# Antibody Fv variants against a Roseobacteraceae carrier domain-containing protein

Target, a carrier domain-containing protein from Roseobacteraceae: MADDVRDKVILIVQDTLRAESGRDDLLVAPEDSMDTVPEWDSLNFMRVFLSINEAFEITPDFDDAIHYTSVAKLTDFLREQVT

Starting Fv, numbered sequentially along each chain: VH: QVQLQQSGGGSVKPGGSLKLSCSASGFSVSTSWMSWVRQTPEKRLEWVASMYRQTYRFYPDTVKGRFTISRDTVKNIVYLQMSSLRSEDTAMYYCVREKNHDLYWGQGTTVTVSS VL: DVLLTQTPLSLPVSLGEQASISCRSSQSVLSDIFDNLLEWYLQKPGQSPKLLIYKMSERASGVPDRFSGSGSGTDFTLKISRVEAEDLGIYYCFQPLFTSATFGGGTKLEIK

Predicted complex (target, then binder):
């Protein structure tokens, strides 16, 4: 069963990290986070944070930063924000 | 090869305008964090504009409202439109790409604002 | 805006001596996720700045191990264990914050 929010999050995170690292074969899984993906570091967090917020039409707010550190947290947060 | 080729500098009187250009090769400006950084005659480095993705444009208060960063993604060019120029805007202006914690710098373009 | 203050502004050394450069930020950046986002650059005459250290303590590719970075909170240090002639120039600290990227004022490393 497809999860449209989660799949969109994975795509955006994966595409952002590929662009920043140059690793075109990088894959992001539903269980991944800043702790499991080396390319998902503090600077690339900024890129992911901005990219996700743009895609979901959310004004960036750093009080929400803790929710952007994993696919699972992001997905849960975004389901609450956009529905 | 990543290259940033700059043009458009020169001398102008206070209150004047200039538009700087930065032609990029070896990467797409549309997917990159692009910035303008200036170096004053006193050798201070000052960030003056950044852009990322479709909607993000950032400026420090010192230039906000006077400087505008923009791009042409077909020609792969980044611009800095400068208006209401002041003598303190005199500097070498660098086009900069940030990737993976590194800054890739253009060759620099001199802007001189004087009476 | 975050302000980075470097000290000293000028650092005269003899070749082979240790050099130490300090960078202090006026406040912690944004959140604890960003605590280690500090970089060090060297600019030699007639050149653009080149990356030495990123993430506070990681050496960029090709940078000799005599360069080391450290710090916590708002206080950061670059050390050069044995200064060589190729190390002379102006050193800048930098925080790559997306809303307020900031350079330190610079430290000129020069021969006594």
């Amino acid at each position: 069963m497809a999860d449209d929010v989660r799949d969109k999050v994975i795509l955006i995170v994966q595409d952002t990290l590929r662009a920043e690292s140059g690793r075109d074969d990088l894959l992001v899984a539903p269980e991944d986070s800043m702790d499991t993906v080396p390319e998902w570091d503090s600077l690339n967090f900024m890129r992911v944070f901005l990219s996700i917020n743009e895609a979901f039409e959310i004004t960036p707010d750093f009080d929400d930063a803790i929710h952007y550190t994993s696919v699972a947290k992001l997905t849960d947060f975004l389901r609450e924000q956009v529905t | 090869q990543v290259q940033l080729q700059q043009s458009g500098g020169g001398s102008v009187k206070p209150g004047g305008s200039l538009k700087l250009s930065c032609s990029a090769s070896g990467f797409s400006v549309s997917t990159s964090w692009m910035s303008w950084v200036r170096q004053t005659p006193e050798k201070r480095l000052e960030w003056v504009a950044s852009m990322y993705r479709q909607t993000y444009r950032f400026y420090p208060d010192t230039v906000k409202g006077r400087f505008t960063i923009s791009r042409d993604t077909v020609k792969n060019i980044v611009y800095l439109q400068m208006s209401s120029l002041r003598s303190e805007d005199t500097a070498m202006y660098y086009c900069v790409r940030e990737k993976n914690h590194d800054l890739y710098w253009g060759q620099g373009t001199t802007v001189t604002v004087s009476s | 805006d975050v302000l980075l203050t470097q000290t000293p502004l000028s650092l005269p050394v003899s070749l082979g001596e240790q050099a130490s450069i300090s960078c202090r930020s006026s406040q912690s950046v944004l959140s604890d996720i960003f605590d280690n986002l500090l970089e060090w650059y060297l600019q030699k005459p007639g050149q653009s700045p080149k990356l030495l250290i990123y993430k506070m303590s990681e050496r960029a590719s090709g940078v000799p191990d005599r360069f080391s970075g450290s710090g916590s909170g708002t206080d950061f240090t670059l050390k050069i264990s044995r200064v060589e002639a190729e190390d002379l120039g102006i050193y800048y600290c930098f925080q790559p914050l997306f809303t307020s990227a900031t350079f330190g004022g610079g430290t000129k490393l020069e021969i006594k």

All structures and outcomes here are computed predictions, not measurements.

## Variant 1

With heavy-chain Glu98→Ala/Lys99→Gln/Asn100→Gly and light-chain Phe98→Pro, predicted affinity increases. CDR-H3 gives up Glu98's salt bridge to target Arg47, but Gln99 hydrogen-bonds to the backbone of target Ala19 and Gly100 to that of Glu20. Glycine's flexibility may permit this close approach. Light-chain Pro98 keeps phenylalanine's contact with target Met46 but loses Leu50 and Phe62. This variant becomes the template.

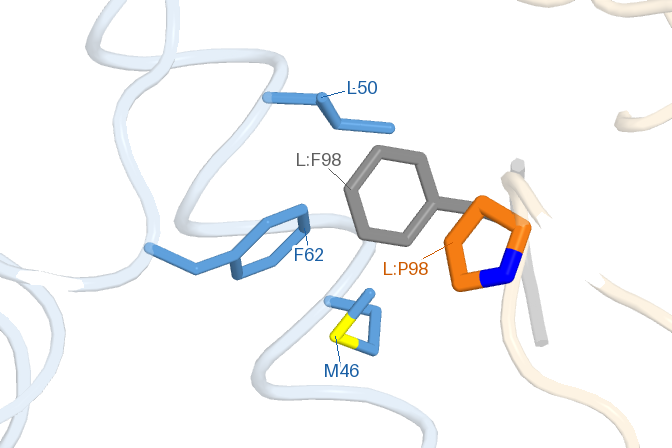
Light-chain Phe98→Pro beside target Met46, Leu50 and Phe62, with the old side chain gray, the new one orange and target residues blue. Each close-up shows one of several predicted models, with close polar atoms joined by dashes; the text counts only contacts that most of the models share.

## Variant 2

Heavy-chain Trp33→Glu with light-chain Ser31→Lys is computed to be favorable. In CDR-H1, tryptophan's packing against target Arg47 and Leu50 gives way to a salt bridge with Arg47. Light-chain position 31 makes no lasting contact either way. Elsewhere, heavy-chain Gly100 gains a hydrogen bond to target Arg47, and light-chain Leu97 and Pro98 reach target Met46 and Leu43, respectively. Both mutations join the template.

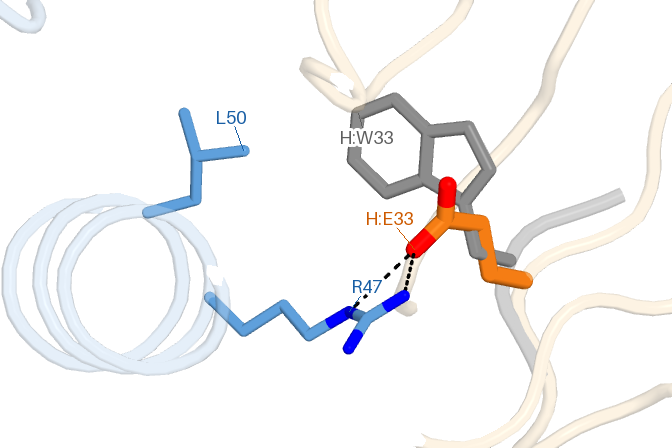
Heavy-chain Trp33→Glu beside target Arg47 and Leu50.

## Variant 3

Heavy-chain Ser32→Tyr with light-chain Thr99→Gly is superior by the score. The larger Tyr32 reaches target Ala19, where serine made no stable contact, while Gly99 drops threonine's contact with target Leu50. Heavy-chain Arg53 gains a hydrogen bond to target Thr16 but loses its Ser51 packing and Glu54 salt bridge. Heavy-chain Glu33's salt bridge also disappears, suggesting that neither charge pair is essential. Both mutations are carried forward.

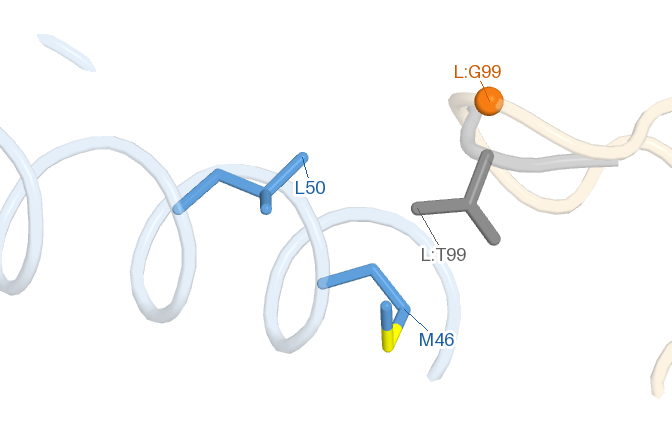
Light-chain Thr99→Gly beside target Met46 and Leu50.

## Variant 4

For heavy-chain Tyr56→Arg with light-chain Ile33→Ser, predicted affinity decreases sharply. No reliable complex emerges. In the template, Tyr56 of CDR-H2 lies against target Leu50, Glu54 and Pro60 and hydrogen-bonds to the backbone of the first two, while Ile33 of CDR-L1 touches target Phe45. Losing either nonpolar surface could be responsible. The template stays.

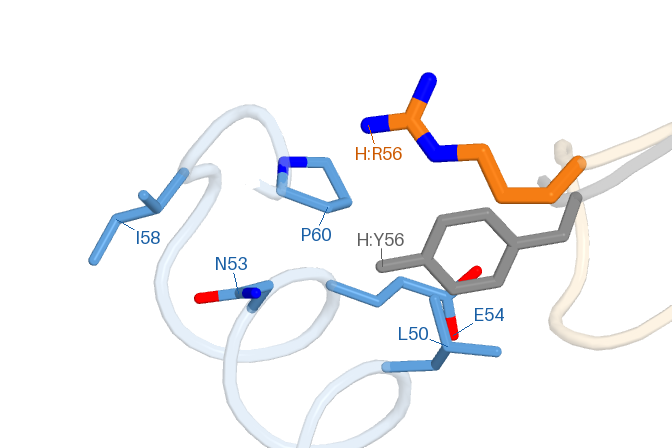
Heavy-chain Tyr56→Arg, laid onto the template's pose, near target Leu50, Asn53, Glu54 and Pro60.

## Variant 5

Heavy-chain Gln54→Arg with light-chain Pro98→Ile leaves predicted affinity essentially unchanged. Arg54 keeps the same packing and main-chain hydrogen bond with target Glu54, forming no salt bridge despite their opposite charges. In CDR-L3, Ile98 trades target Met46 for Arg47 and Leu50. Neither mutation is adopted.

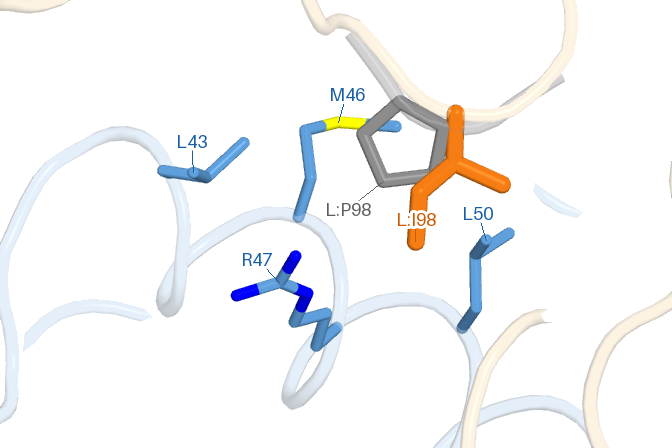
Light-chain Pro98→Ile beside target Leu43, Met46, Arg47 and Leu50.

## Variant 6

The predicted effect of heavy-chain Gln99→Asn with light-chain Leu30→Ile is negative. Asparagine, one methylene shorter, still touches target Glu20 but misses the Ala19 backbone. Neighboring Gly100 loses its hydrogen bonds to the Glu20 backbone and Arg47. Ile30 also loses leucine's contact with target Phe62, so reach and branching may both matter. The template is retained.

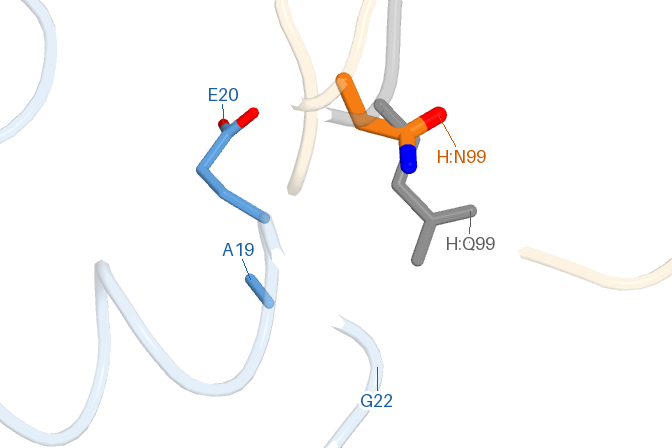
Heavy-chain Gln99→Asn beside target Ala19, Glu20 and Gly22.

## Variant 7

Heavy-chain Tyr32→Thr/Tyr56→Val is expected to be a weaker binder. Thr32 still contacts target Ala19, but Val56 only grazes target Glu54, losing tyrosine's hydrogen bonds and broad packing. Position 56 is therefore the likelier cause, even though heavy-chain Phe58 and light-chain Pro98 now reach target Leu50. Both mutations are dropped.

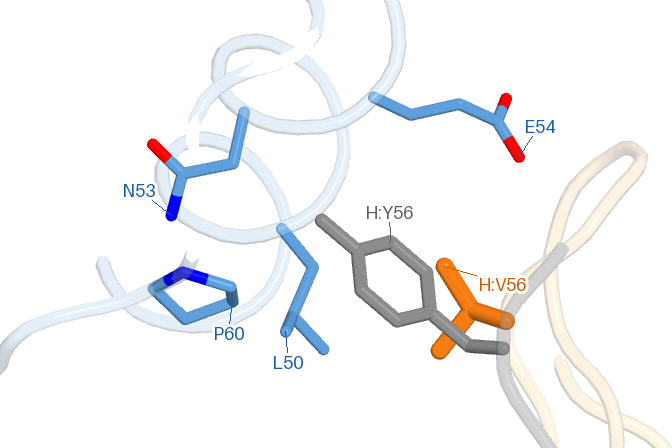
Heavy-chain Tyr56→Val beside target Leu50, Asn53, Glu54 and Pro60.

## Variant 8

Heavy-chain Tyr52→Asp with light-chain Asn36→Phe is computed to be strongly unfavorable. The binding pose becomes uncertain. The template's Tyr52 rests on target Arg47 and Leu50 and hydrogen-bonds to Ser51, a span that a short carboxylate probably cannot cover. Asn36 only brushes target Ser42, although added bulk there could also interfere. The template stands.

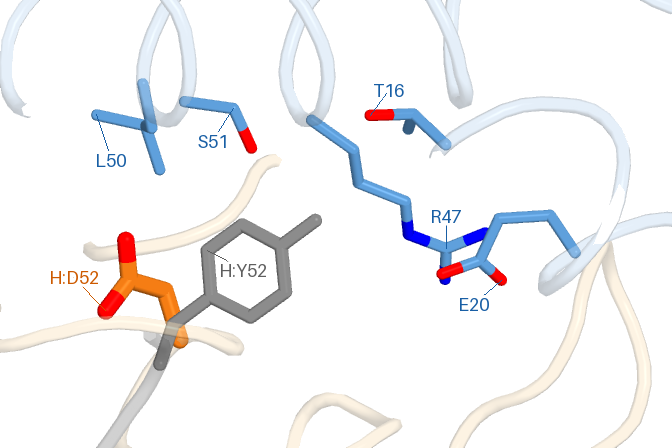
Heavy-chain Tyr52→Asp near target Thr16, Glu20, Arg47, Leu50 and Ser51.

## Variant 9

With heavy-chain Ser28→Thr/Gln54→Arg, the predicted effect is neutral. Position 28 makes no persistent contact before or after, and Arg54 again reproduces glutamine's contacts with target Glu54. A main-chain hydrogen bond needs no particular side chain, which may explain the tolerance. The template is unchanged.

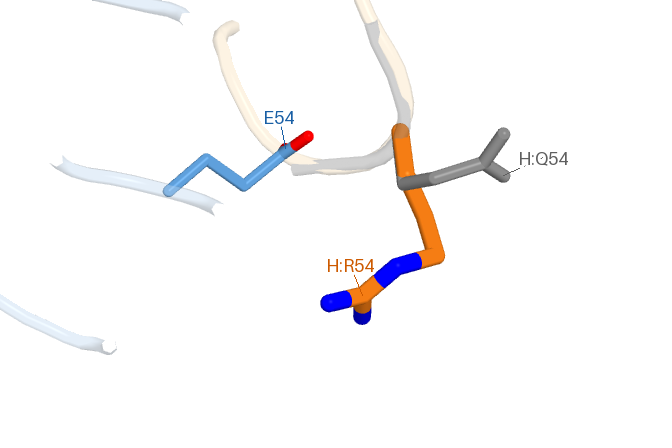
Heavy-chain Gln54→Arg beside target Glu54.

## Variant 10

Heavy-chain Gln54→Ser with light-chain Ile33→Phe/Met56→Ala/Pro98→Ile is comparable to the template by the score. Ser54 loses packing but keeps the main-chain bond to target Glu54. Phe33 likewise keeps its main-chain bond to target Ser42, while shifting from Phe45 to Ala65 and Thr69. Ile98 adds target Arg47 and Leu50 to Met46, and light-chain position 56 remains out of contact. The extra packing brings no net gain, and nothing is adopted.

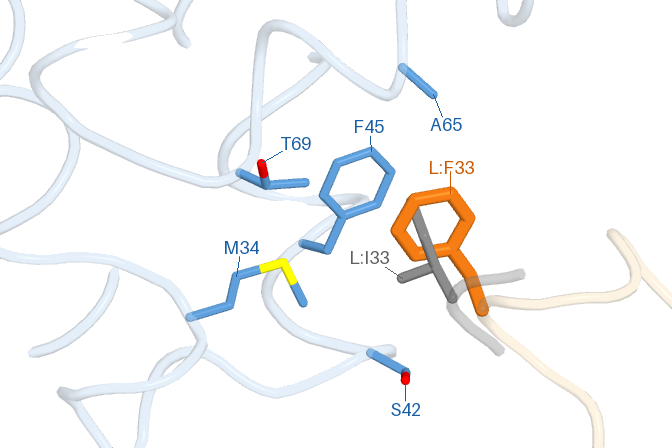
Light-chain Ile33→Phe near target Met34, Ser42, Phe45, Ala65 and Thr69.

## Variant 11

Predicted affinity decreases with heavy-chain Thr31→Phe and light-chain Pro98→Val. Phe31 finds no stable partner, whereas threonine grazed target Ala19. Val98 keeps target Met46 and adds Leu50. These small contact changes do not explain the decline. The template is kept.

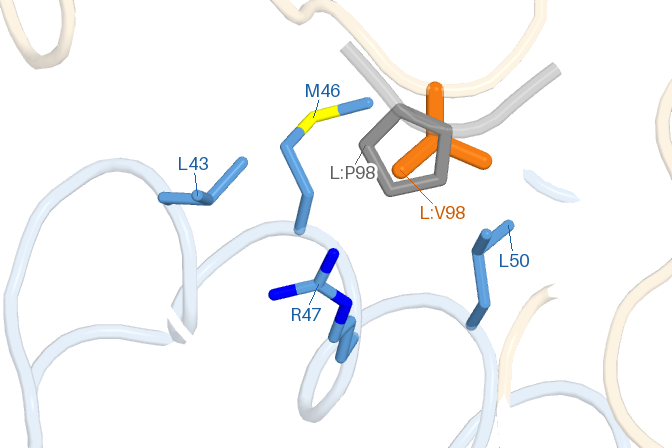
Light-chain Pro98→Val beside target Leu43, Met46, Arg47 and Leu50.

## Variant 12

Heavy-chain Gly100→Arg/His101→Trp with light-chain Leu37→Tyr/Lys55→Tyr is far inferior by the score. Arg100 pairs with target Asp41 and touches Leu43, but forfeits glycine's hydrogen bonds to Glu20 and Arg47. Trp101 loses histidine's bond to target Asp41, and Tyr55 replaces a salt bridge to it with a hydrogen bond. Trp101, Tyr37 and light-chain Pro96 all lose packing on target Leu43, suggesting that the larger side chains fit poorly here. The template stays.

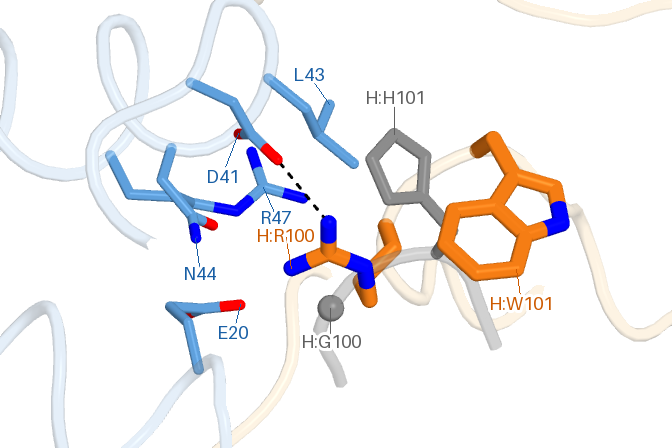
Heavy-chain Gly100→Arg/His101→Trp near target Glu20, Asp41, Leu43, Asn44 and Arg47.

## Variant 13

The predicted effect of heavy-chain Tyr52→Ser with light-chain Phe34→Tyr is strongly negative. No dependable pose is found. Serine keeps a hydroxyl but lacks the ring that covered target Arg47 and Leu50. Phe34, which sits against target Ser42 and Phe45, gains only a hydroxyl, though its share of the loss is unknown. Neither mutation is kept.

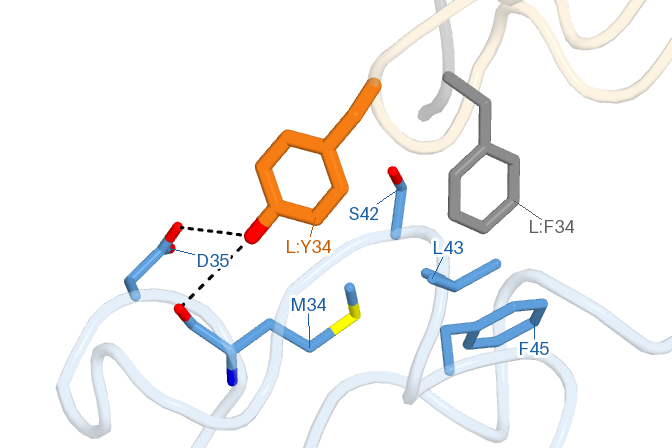
Light-chain Phe34→Tyr near target Met34, Asp35, Ser42, Leu43 and Phe45.

## Variant 14

Heavy-chain Tyr52→Gly/Ala98→Ile/His101→Asn with light-chain Pro96→Val is expected to be a much weaker binder. The Fv again cannot be placed with confidence. Besides removing the Tyr52 side chain, the mutations enlarge a residue close to target Glu20 and Arg47 and replace two that contact target Leu43. Any could contribute, and the template remains.

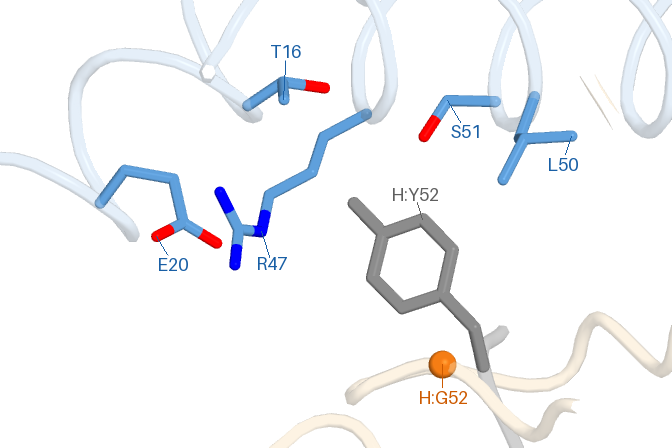
Heavy-chain Tyr52→Gly near target Thr16, Glu20, Arg47, Leu50 and Ser51.

## Variant 15

With heavy-chain Tyr56→Gln and light-chain Leu30→Asn/Leu37→Val/Pro96→Asn, predicted affinity decreases steeply. Of tyrosine's contacts, Gln56 keeps only packing on target Leu50. Asn30 loses target Phe62, and the shorter Val37 loses Leu43 and scarcely reaches Ser42, although Asn96 still touches Leu43. Reduced nonpolar coverage in both chains is a plausible cause. These mutations are discarded.

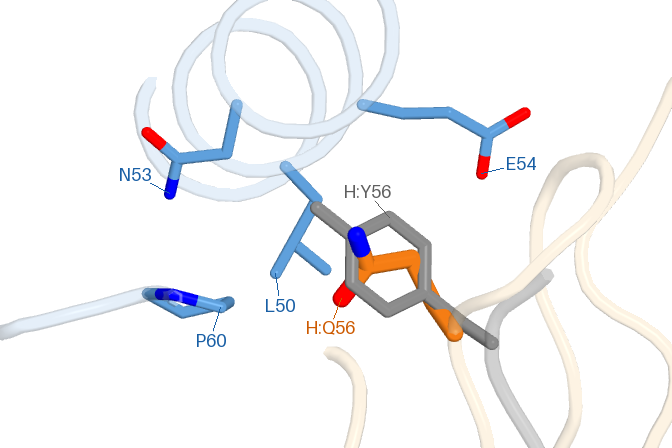
Heavy-chain Tyr56→Gln beside target Leu50, Asn53, Glu54 and Pro60.

## Variant 16

Heavy-chain Tyr52→Glu/Gly100→Asp with light-chain Leu37→Tyr/Pro98→Ile is computed to be highly unfavorable. As with every Tyr52 replacement, no reliable pose results. Asp100 would also put a negative charge near target Glu20, and Tyr37 replaces a leucine fitted against target Ser42 and Leu43. Ile98, tolerated earlier, is a less likely cause. The template holds.

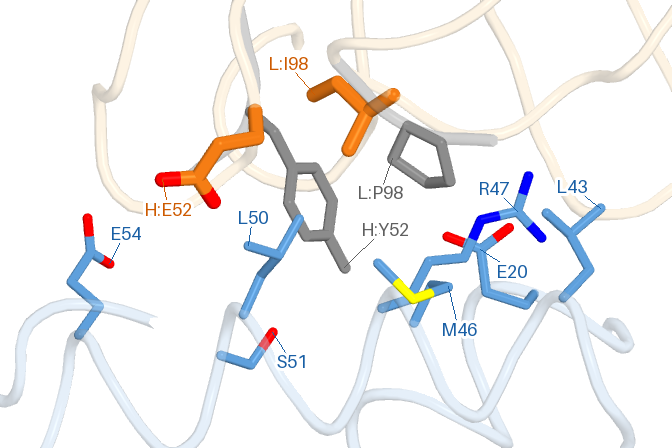
Heavy-chain Tyr52→Glu and light-chain Pro98→Ile, laid onto the template's pose, near target Glu20, Leu43, Met46, Arg47, Leu50 and Ser51.

## Variant 17

Light-chain Phe34→Asn/Asn36→Thr/Leu37→Tyr/Pro96→Val is inferior by the score. Asn34 loses the ring's contacts with target Ser42 and Phe45, and Thr36 has no stable partner. Tyr37 and Val96 leave target Leu43 and make only glancing contacts. Heavy-chain His101 also loses target Asp41 and Leu43, suggesting that the two chains hold this patch together. The template is retained.

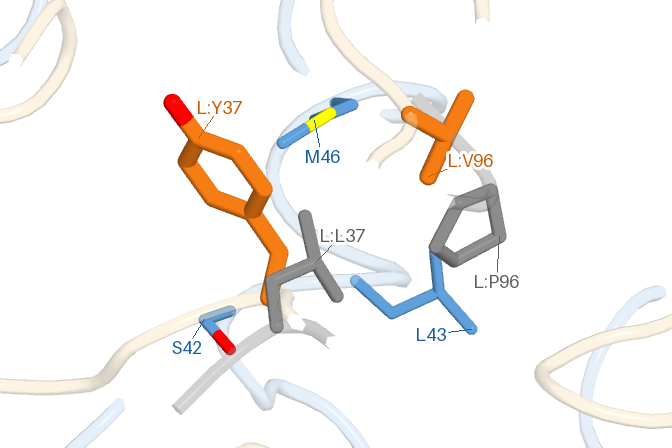
Light-chain Leu37→Tyr/Pro96→Val beside target Ser42, Leu43 and Met46.

## Best design and what the predictions favor

Variant 3 is the best overall, with a confidently modelled interface and predicted affinity far above that of the starting Fv. It carries heavy-chain Ser32→Tyr/Trp33→Glu/Glu98→Ala/Lys99→Gln/Asn100→Gly and light-chain Ser31→Lys/Phe98→Pro/Thr99→Gly.

Final sequence: VH: QVQLQQSGGGSVKPGGSLKLSCSASGFSVSTYEMSWVRQTPEKRLEWVASMYRQTYRFYPDTVKGRFTISRDTVKNIVYLQMSSLRSEDTAMYYCVRAQGHDLYWGQGTTVTVSS VL: DVLLTQTPLSLPVSLGEQASISCRSSQSVLKDIFDNLLEWYLQKPGQSPKLLIYKMSERASGVPDRFSGSGSGTDFTLKISRVEAEDLGIYYCFQPLPGSATFGGGTKLEIK

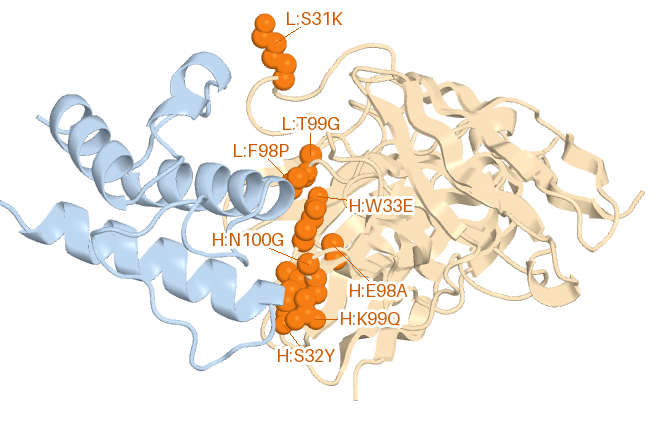
The final complex, with the target pale blue, the binder pale orange and side chains that differ from the start as orange spheres.

Mutations always came in groups, so individual preferences are inferences. The predictions most consistently favor tyrosines at heavy-chain 52 and 56, combining ring packing with hydrogen bonds along target Arg47, Leu50, Ser51, Glu54 and Pro60. In CDR-H3, they favor Gln99 for reaching the target Ala19 backbone, Gly100 for approaching Glu20, and His101 at Asp41 and Leu43.

In the light chain, they favor nonpolar side chains: Leu30 at target Phe62, Ile33 and Phe34 at Phe45, Leu37 and Pro96 at Leu43, and Leu97 and Pro98 at Met46. Lys55 supplies a positive charge for target Asp41. Heavy-chain 54 appears to accept varied side chains, and light-chain 98 tolerates isoleucine.

The predictions argue against replacing either tyrosine, enlarging heavy-chain Gly100, or disturbing the fit around target Leu43. They also give little reason to chase salt bridges: the one between heavy-chain Glu33 and target Arg47 is absent from the best design and returns in several inferior variants.